# A nanobody against a Streptomyces immunity protein

The target is a contact-dependent growth inhibition system immunity protein from Streptomyces.

Target sequence: MRVPLGELSAADLRTLLSRQVALPYVLPFAVRLLIEEPLLDACFYEGDLLLAAVNAPASAWALLPEPGARLRAVITTLPEAMVAGLTRGAAEDLARFVARPEMLR

Starting nanobody, numbered sequentially like the target: QVQLQESGGGLVQAGGSLRLSCAASGRTDSIIYVGWFRQAPGKEREFVAAVKMRSGKTYNADSVKGRFTISRDNAKNTVSLQMNSLKPEDTAVYYCAAQARGVSGPDPFHYWGQGTQVTVSS

Structure prediction before any mutation:
């Protein structure tokens, strides 16, 4: 039996991201969910998938300039008040991700 | 599809109160957040408040904290914005907006009402 990557749940993606497993393949699927529902509660709390994705190593994102640009666009339109309601440090993690010059190329 | 209709706008003196309402119809079970935005002439649209429909958790812009209260009524599929201690700088067109499952794009709020005018005079 085959399980296509498109059938992975948000919780599966969060787990794979936290374990840094197959990041070049996992990150595009996470982005596809996050551009639809950026504050998705995948396992534990609102924004947990988003934060797991933006905290993936820069080396993984360097391979994925187009998914990175799409996610950055969504993050820049999130109301600051909704980001401030997330876990401690979330706003700083998101700002760091958006500010990285390599990901804008 | 989700449709949103605002009501309750009008003219009010500074220090007064006004209650806006947003009625949602269509695939309302898909709605995750409902929010209020406002746009004054010549300015960019700005976030005012939002509520997560399932949990009731609310979010408020700093400029309206303590003065505006967003609330939901799940039975009527409506969201209200109680605006107290109104100031002339609150004058704007107020828009109801919704984030829904199954729709994507760079803007996290996908559906928008036509807006209702709020004017605060001194």
């Amino acid at each position: 039996m085959r399980v296509p990557l498109g059938e992975l749940s948000a919780a599966d993606l969060r787990t794979l991201l936290s374990r840094q497993v197959a990041l070049p393949y996992v990150l595009p699927f996470a982005v596809r969910l996050l551009i639809e529902e950026p504050l998705l509660d995948a396992c534990f709390y609102e924004g947990d998938l988003l934060l797991a994705a933006v905290n993936a190593p820069a080396s993984a994102w360097a391979l994925l300039p187009e998914p990175g640009a799409r996610l950055r666009a969504v993050i820049t339109t999130l109301p600051e008040a909704m980001v401030a309601g997330l876990t401690r440090g979330a706003a700083e993690d998101l700002a760091r991700f958006v500010a990285r010059p390599e990901m804008l190329r | 599809q989700v449709q949103l209709q605002e009501s309750g706008g009008g003219l009010v003196q500074a220090g007064g109160s006004l209650r806006l309402s947003c009625a949602a119809s269509g695939r309302t079970d898909s709605i995750i957040y409902v929010g209020w935005f406002r746009q004054a002439p010549g300015k960019e649209r700005e976030f005012v408040a939002a509520v997560k429909m399932r949990s009731g958790k609310t979010y408020n812009a700093d400029s309206v904290k303590g003065r505006f209260t967003i609330s939901r009524d799940n039975a009527k599929n409506t969201v209200s914005l109680q605006m107290n201690s109104l100031k002339p700088e609150d004058t704007a067109v107020y828009y109801c907006a919704a984030q829904a499952r199954g729709v994507s794009g760079p803007d996290p709020f996908h559906y928008w009402g036509q807006g209702t005018q709020v004017t605060v005079s001194s």

All structures and binding effects here are computed by a model rather than measured.

## CDR1 and the target's Glu46

The first step is Y33L, in CDR1. The binder's Tyr33 hydrogen-bonds to target Glu46 and rests on target Met82. In the prediction, the change seems to hurt. Leucine keeps the Met82 contact but has no hydroxyl to offer Glu46, which probably accounts for the loss. The starting design remains the parent, the best design so far, on which the next step builds.

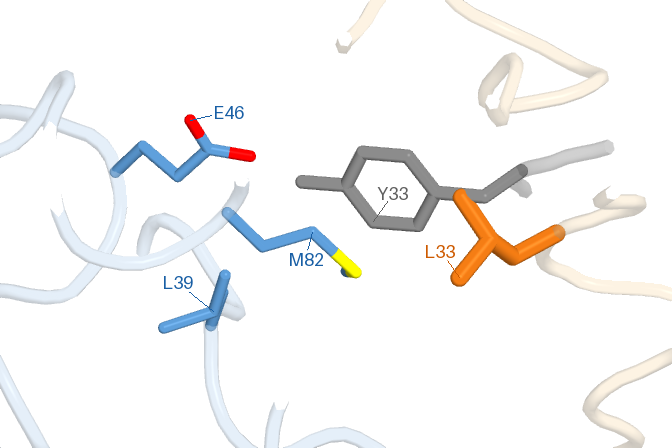
Y33L near target Leu39, Glu46 and Met82, with the old side chain gray, the new one orange and target residues blue. These views use one predicted model apiece and draw its polar contacts as dashes; the text goes by what most predictions agree on, which may be fewer bonds.

## CDR3 and its neighbours, from target Ile35 to Met82

Next is Q99H, in CDR3, where Gln99 only grazes target Glu37 and Pro38. Introduced into this binder, it is a predicted setback. His99 hydrogen-bonds to the backbone of target Glu36, but the binder's Ser104 loses contact with target Ile35. The new bond may not repay the disturbance to the loop.

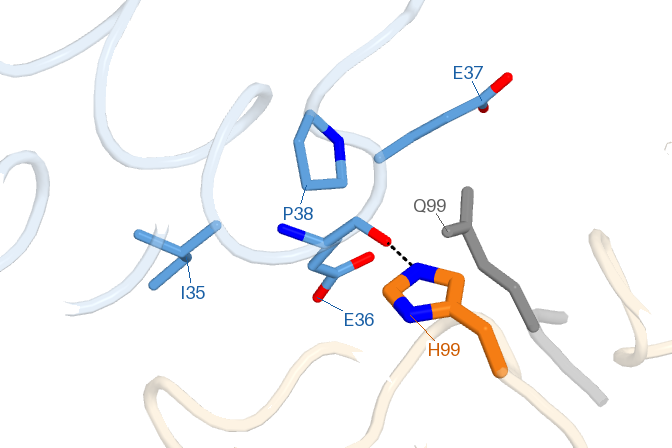
Q99H beside target Ile35, Glu36, Glu37 and Pro38.

The following step pairs Q99R at the same position with P108F, also in CDR3, where Pro108 lies against target Thr77 and Leu78. With these two, predicted binding improves, and the variant becomes the parent.

Arg99 hydrogen-bonds to the backbone of target Ile35 and Glu36 and packs against Pro38. Phe108 keeps the proline's partners, adds target Pro38 and Met82, and makes a backbone hydrogen bond to Thr77. The binder's Tyr33 and Ala50 pick up target Leu39 and Met82 respectively, although Ser104 again leaves target Ile35. Arginine suits the exposed carbonyls at a helix end, and phenylalanine suits a nonpolar patch, but this step cannot divide the credit.

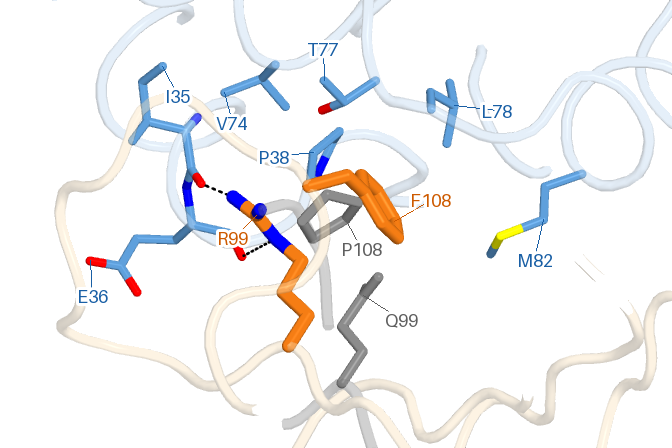
Q99R and P108F with target Ile35, Glu36, Pro38, Thr77, Leu78 and Met82.

Y33I and R99W come next. In the parent, Tyr33 touches target Leu39 and Met82, while Arg99 holds the backbone of target Ile35 and Glu36. Together, the substitutions sharply decrease predicted affinity. The model cannot place the binder reliably, so there are no new contacts to interpret. Losing both the tyrosine ring and arginine's hydrogen-bond donors is a plausible cause.

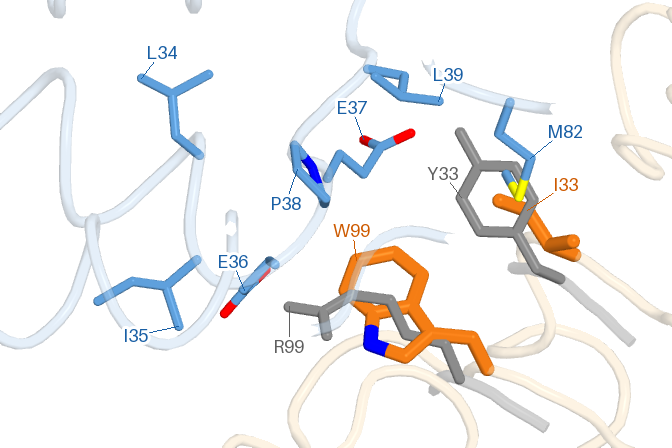
The Y33I and R99W positions with target Ile35, Glu36, Pro38, Leu39 and Met82.

A50Y in CDR2 and F109V in CDR3 both alter residues that touch target Met82, and Phe109 also meets target Pro79. Binding-wise, the variant is predicted to be impaired. Tyr50 reaches both target residues, but Val109 makes no lasting contact. The binder's framework Phe47 loses Met82, and target Leu39 passes from the binder's Tyr33 to its Tyr59. A ring added at position 50 apparently does not make up for one removed at 109, and it may crowd its neighbours.

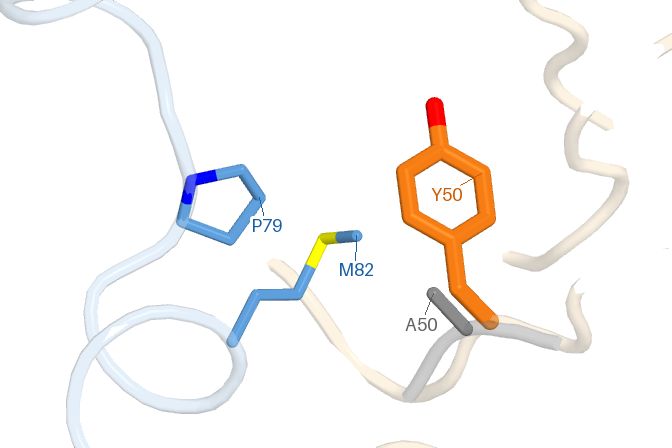
A50Y against target Pro79 and Met82.

## The loops around target Glu36 and Glu37

G102T replaces a CDR3 glycine whose backbone hydrogen-bonds to target Glu36. Under this variant, the interaction is expected to be essentially unaffected, and the parent is kept. Thr102 has no stable partner, and the binder's Arg99 also loses its bond to the Glu36 backbone. These bonds seem dispensable in this setting.

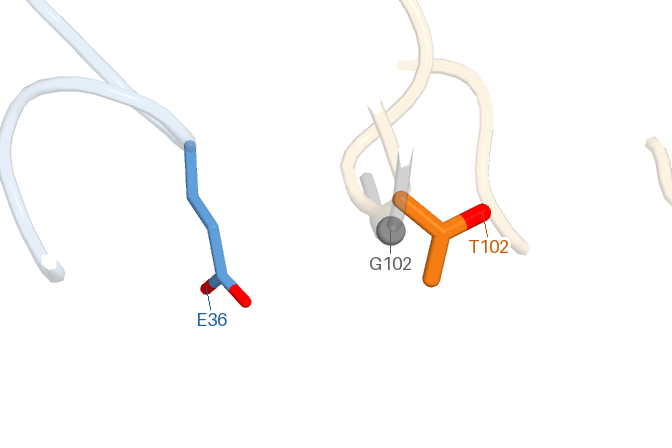
G102T beside target Glu36.

One position earlier, R101P replaces an arginine that only brushes target Glu36 and Glu37. The change seems to help predicted binding, and it is carried forward in a new parent.

Pro101 itself hardly touches Glu36, and the larger changes lie elsewhere. The binder's Ile32 gains target Glu36, its Lys52 gains Glu37, and its Tyr59 takes over Leu39 from Tyr33. Binder Lys52 and Lys57 both lose their salt bridges to target Glu46. The contacts offer no clear explanation, but proline restricts the backbone and may steady CDR3 in a useful shape.

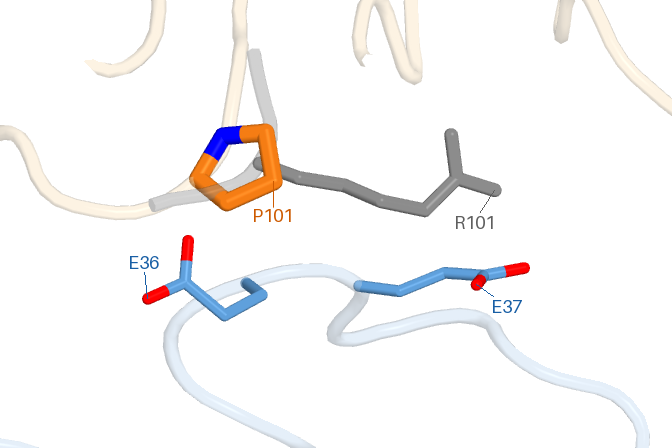
R101P next to target Glu36 and Glu37.

R99S and D107Y change the arginine bonded to the backbone of target Ile35 and Glu36, along with a CDR3 aspartate that grazes target Thr77. Introduced together, they are a setback for modelled binding. Tyr107 packs against Thr77, but Ser99 has no consistent contact. The binder's Ile32 lets go of target Glu36 and its Lys52 of Glu37, while its Tyr33, Lys52 and Lys57 regain polar bonds to Glu46. Serine is probably too short to do arginine's job, and the Glu46 bonds do not appear to compensate.

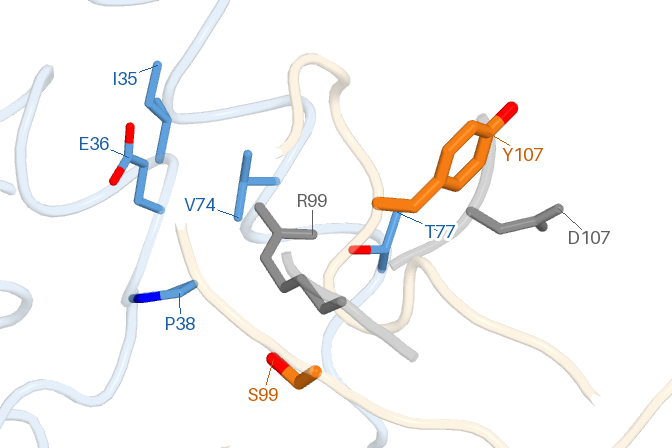
R99S and D107Y with target Ile35, Glu36, Pro38 and Thr77.

The next step combines I32H in CDR1 with F109L. Ile32 lies against target Glu36 and Glu37, and Phe109 against target Met82. Here, computed binding worsens greatly. His32 keeps only Glu36 and Leu109 has no steady partner, although the binder's Lys57 recovers its salt bridge to target Glu46. Either substitution could be responsible, but leucine, like valine before it, seems unable to match phenylalanine's reach.

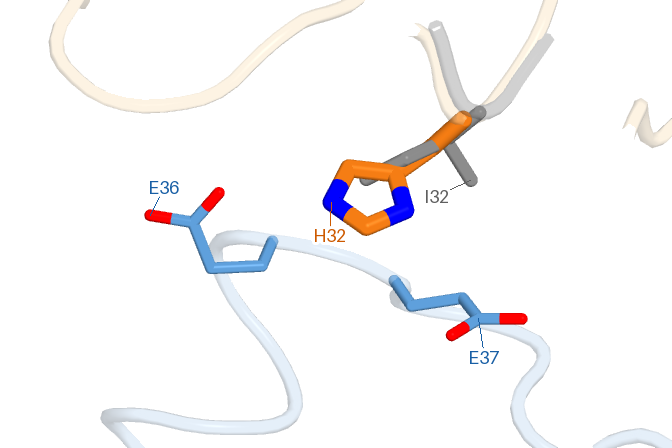
I32H against target Glu36 and Glu37.

## CDR3 across target Pro38 and the Thr77 to Met82 stretch

F108V and F109S replace adjacent rings. Phe108 spans target Pro38, Thr77, Leu78, Pro79 and Met82, and Phe109 adds to the cover on Met82. Within the binder, the pair strongly decreases predicted affinity. Val108 touches only target Val74 and Thr77, Ser109 has no lasting contact, and the binder's Tyr59 loses target Leu39. Binder Lys57 gains a salt bridge to target Glu46 and Arg99 meets target Pro38, but these likely count for little against so much lost nonpolar packing.

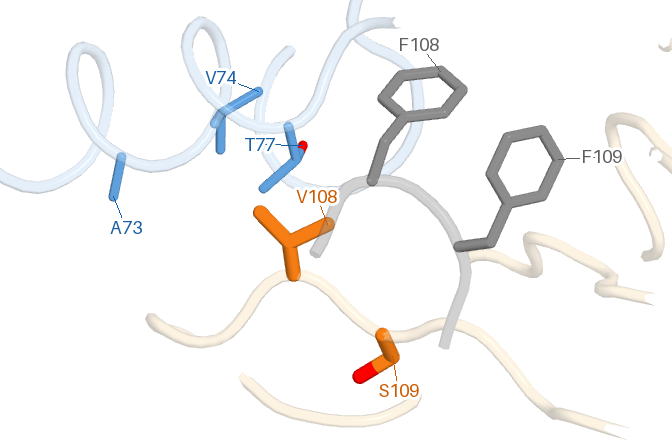
F108V and F109S near target Ala73, Val74 and Thr77, with the old binder laid onto the new pose.

F108G removes the side chain from that same patch and changes nothing else. Binding-wise, the variant is expected to be severely impaired. Gly108 merely skims target Thr77. The binder's Lys52 and Lys57 regain salt bridges to target Glu46, while its Tyr59 stops packing there. This single substitution shows how much the prediction depends on Phe108, probably through its packing, though glycine may also loosen the loop.

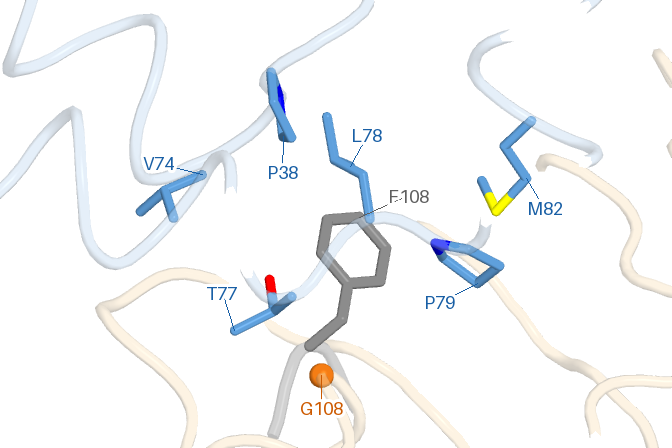
F108G with target Pro38, Thr77, Leu78, Pro79 and Met82.

R99Y and G102K alter Arg99, which bonds to the backbone of target Ile35 and Glu36, and Gly102, whose own backbone bonds to Glu36. Under this variant, the modelled interaction is heavily disfavoured. Tyr99 keeps the Ile35 bond and packs on target Pro38, and the binder's Phe109 gains target Pro79. However, Lys102 finds no stable partner, and the binder's Ile32 loses both target Glu36 and Glu37. Since threonine was tolerated at 102 in an earlier parent, suspicion falls on Tyr99, though lysine may carry its own cost.

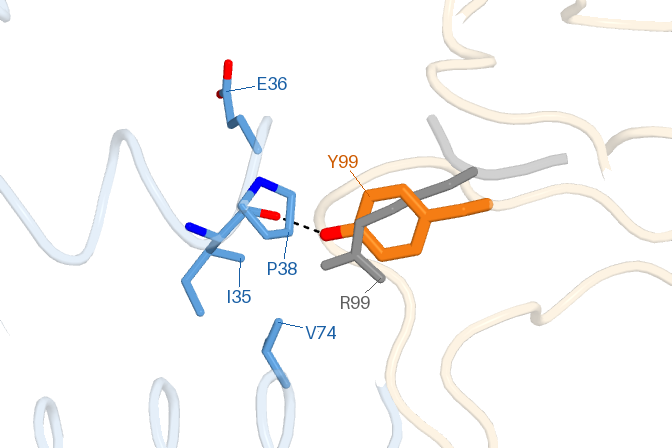
R99Y with target Ile35, Glu36, Pro38 and Val74.

## CDR2 near target Glu46 and CDR3 near target Thr77

Y59M in CDR2 comes with P106K in CDR3. Tyr59 packs against target Leu39, Glu46 and Met82 and hydrogen-bonds to Glu46, whereas Pro106 scarcely meets target Thr77. The pair seems to hurt in the prediction. Met59 retains only Met82, Lys106 stays marginal, and the binder's Lys52 regains its salt bridge to target Glu46. Losing tyrosine's ring and hydroxyl is the likelier cause, though removing a proline could also relax CDR3.

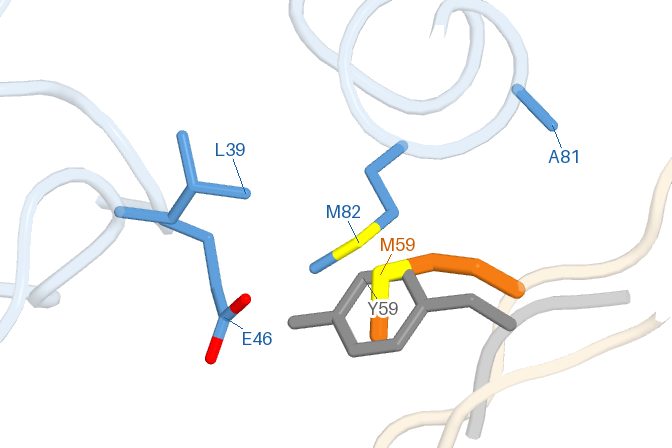
Y59M with target Leu39, Glu46, Ala81 and Met82.

Y59A and F108L shrink that same tyrosine and the phenylalanine that bridges target Pro38 and the Thr77 to Met82 stretch. Introduced into the parent, they are a predicted setback. Ala59 touches target Ala81 and Met82 but not Leu39 or Glu46. Leu108 keeps target Pro38, Leu78 and Met82 and makes a backbone bond to Thr77, but misses Pro79. The binder's Tyr33 gains target Pro38 and the Leu39 backbone, and its Lys52 pairs with Glu46. Leucine seems a partial substitute for the ring, which may explain why the loss is milder than with glycine.

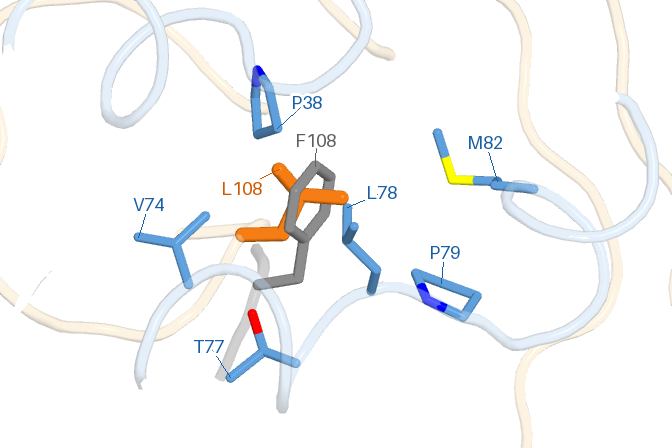
F108L with target Pro38, Thr77, Leu78, Pro79 and Met82.

K57M and D107S change a CDR2 lysine resting on target Glu46 and the aspartate that brushes target Thr77. With these substitutions, predicted binding holds, and the parent stays. Met57 still packs against Glu46, and Ser107 remains peripheral. The binder's Lys52 gains a salt bridge to Glu46 as its Tyr59 stops packing there. Neither original charge appears essential.

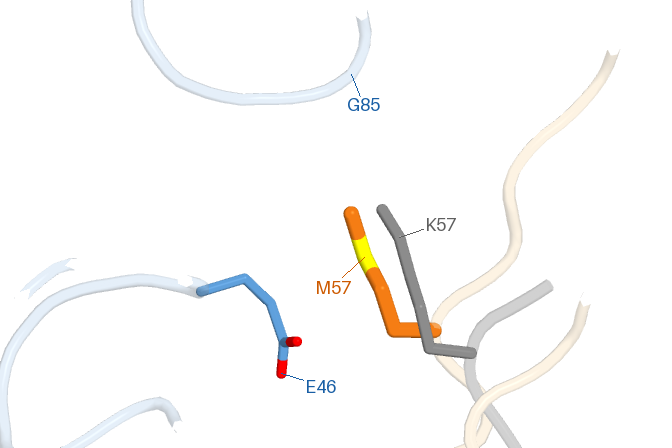
K57M near target Glu46 and Gly85.

F108V now appears alone, replacing the ring that covers target Pro38, Thr77, Leu78, Pro79 and Met82. It decreases computed affinity. Val108 touches target Val74, Thr77 and Leu78 and bonds to Thr77 through its backbone, but is probably too short to span the patch. The binder's Lys52 leaves target Glu37, while its Tyr33, Lys57 and Pro106 gain polar bonds to target Leu39, Glu46 and Thr77 respectively. The loss is smaller than when F109S accompanied it, suggesting that Phe109 contributes in its own right.

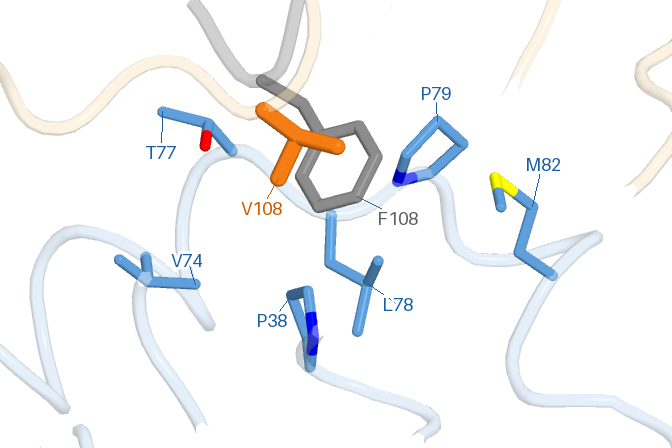
F108V with target Pro38, Val74, Thr77, Leu78, Pro79 and Met82.

K52N and K57R are both in CDR2. Lys52 packs against target Glu37 and forms a salt bridge with it, and Lys57 leans on target Glu46. Binding-wise, the variant is predicted to be improved, and it becomes the parent. Asn52 hydrogen-bonds to both glutamates. Arg57 keeps the Glu46 packing and adds a hydrogen bond to the backbone of target Gly85, while the binder's Tyr33 bonds to the backbone of target Leu39. This wider network plausibly explains the gain, though neither substitution is tested alone.

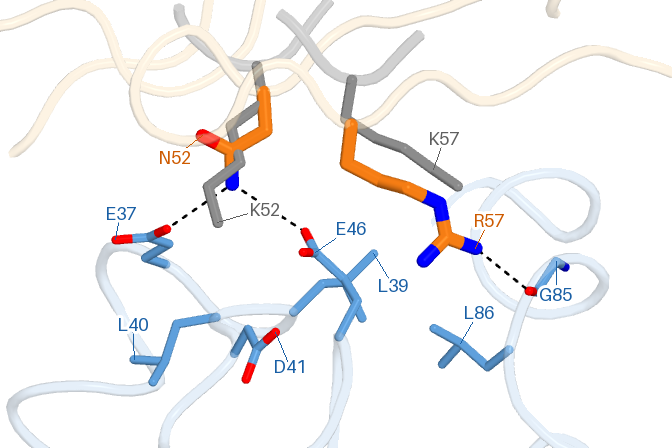
K52N and K57R with target Glu37, Leu39, Glu46 and Gly85.

## The whole interface

The best design overall carries K52N, K57R, Q99R, R101P and P108F. It is predicted to bind far better than the starting nanobody, with a confidently modelled interface.

Final sequence: QVQLQESGGGLVQAGGSLRLSCAASGRTDSIIYVGWFRQAPGKEREFVAAVNMRSGRTYNADSVKGRFTISRDNAKNTVSLQMNSLKPEDTAVYYCAARAPGVSGPDFFHYWGQGTQVTVSS

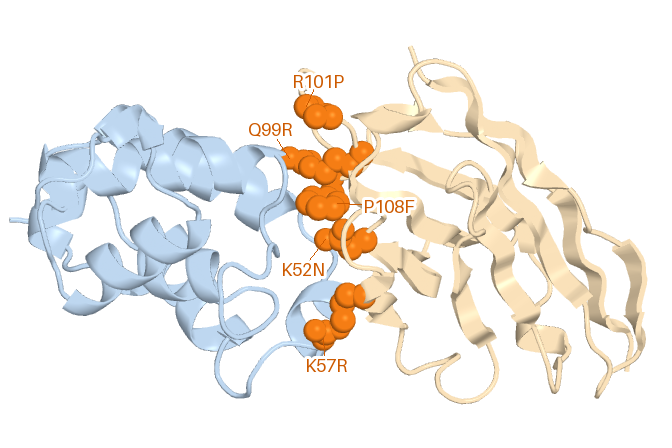
The final complex, with the target pale blue, the binder pale orange and the side chains that differ from the start as orange spheres.

The predictions favour broad nonpolar cover over target Pro38, Leu78, Pro79 and Met82. Binder Phe108 has the clearest support, helped by Phe109, with Phe47 and Ala50 also meeting Met82. Tyrosines suit binder positions 33 and 59, where they combine packing on target Met82 with hydrogen bonds to the target's Leu39 backbone and Glu46.

Around target Ile35 to Glu37, the predictions favour a long hydrogen-bond donor, arginine, at binder position 99, with proline at 101 and Ile32 retained against the glutamates. In CDR2 they favour Asn52 and Arg57 together, linking target Glu37, Glu46 and Gly85, while the binder's unchanged Arg54 forms a salt bridge with Glu37.

They argue against smaller side chains at binder positions 33, 59, 108 and 109, and against serine or aromatic residues at 99, although much of that evidence comes from paired substitutions. Positions 102 and 107 tolerate threonine and serine respectively. Salt bridges to target Glu46 are a poor guide on their own, since they reappear in many variants predicted to bind less well.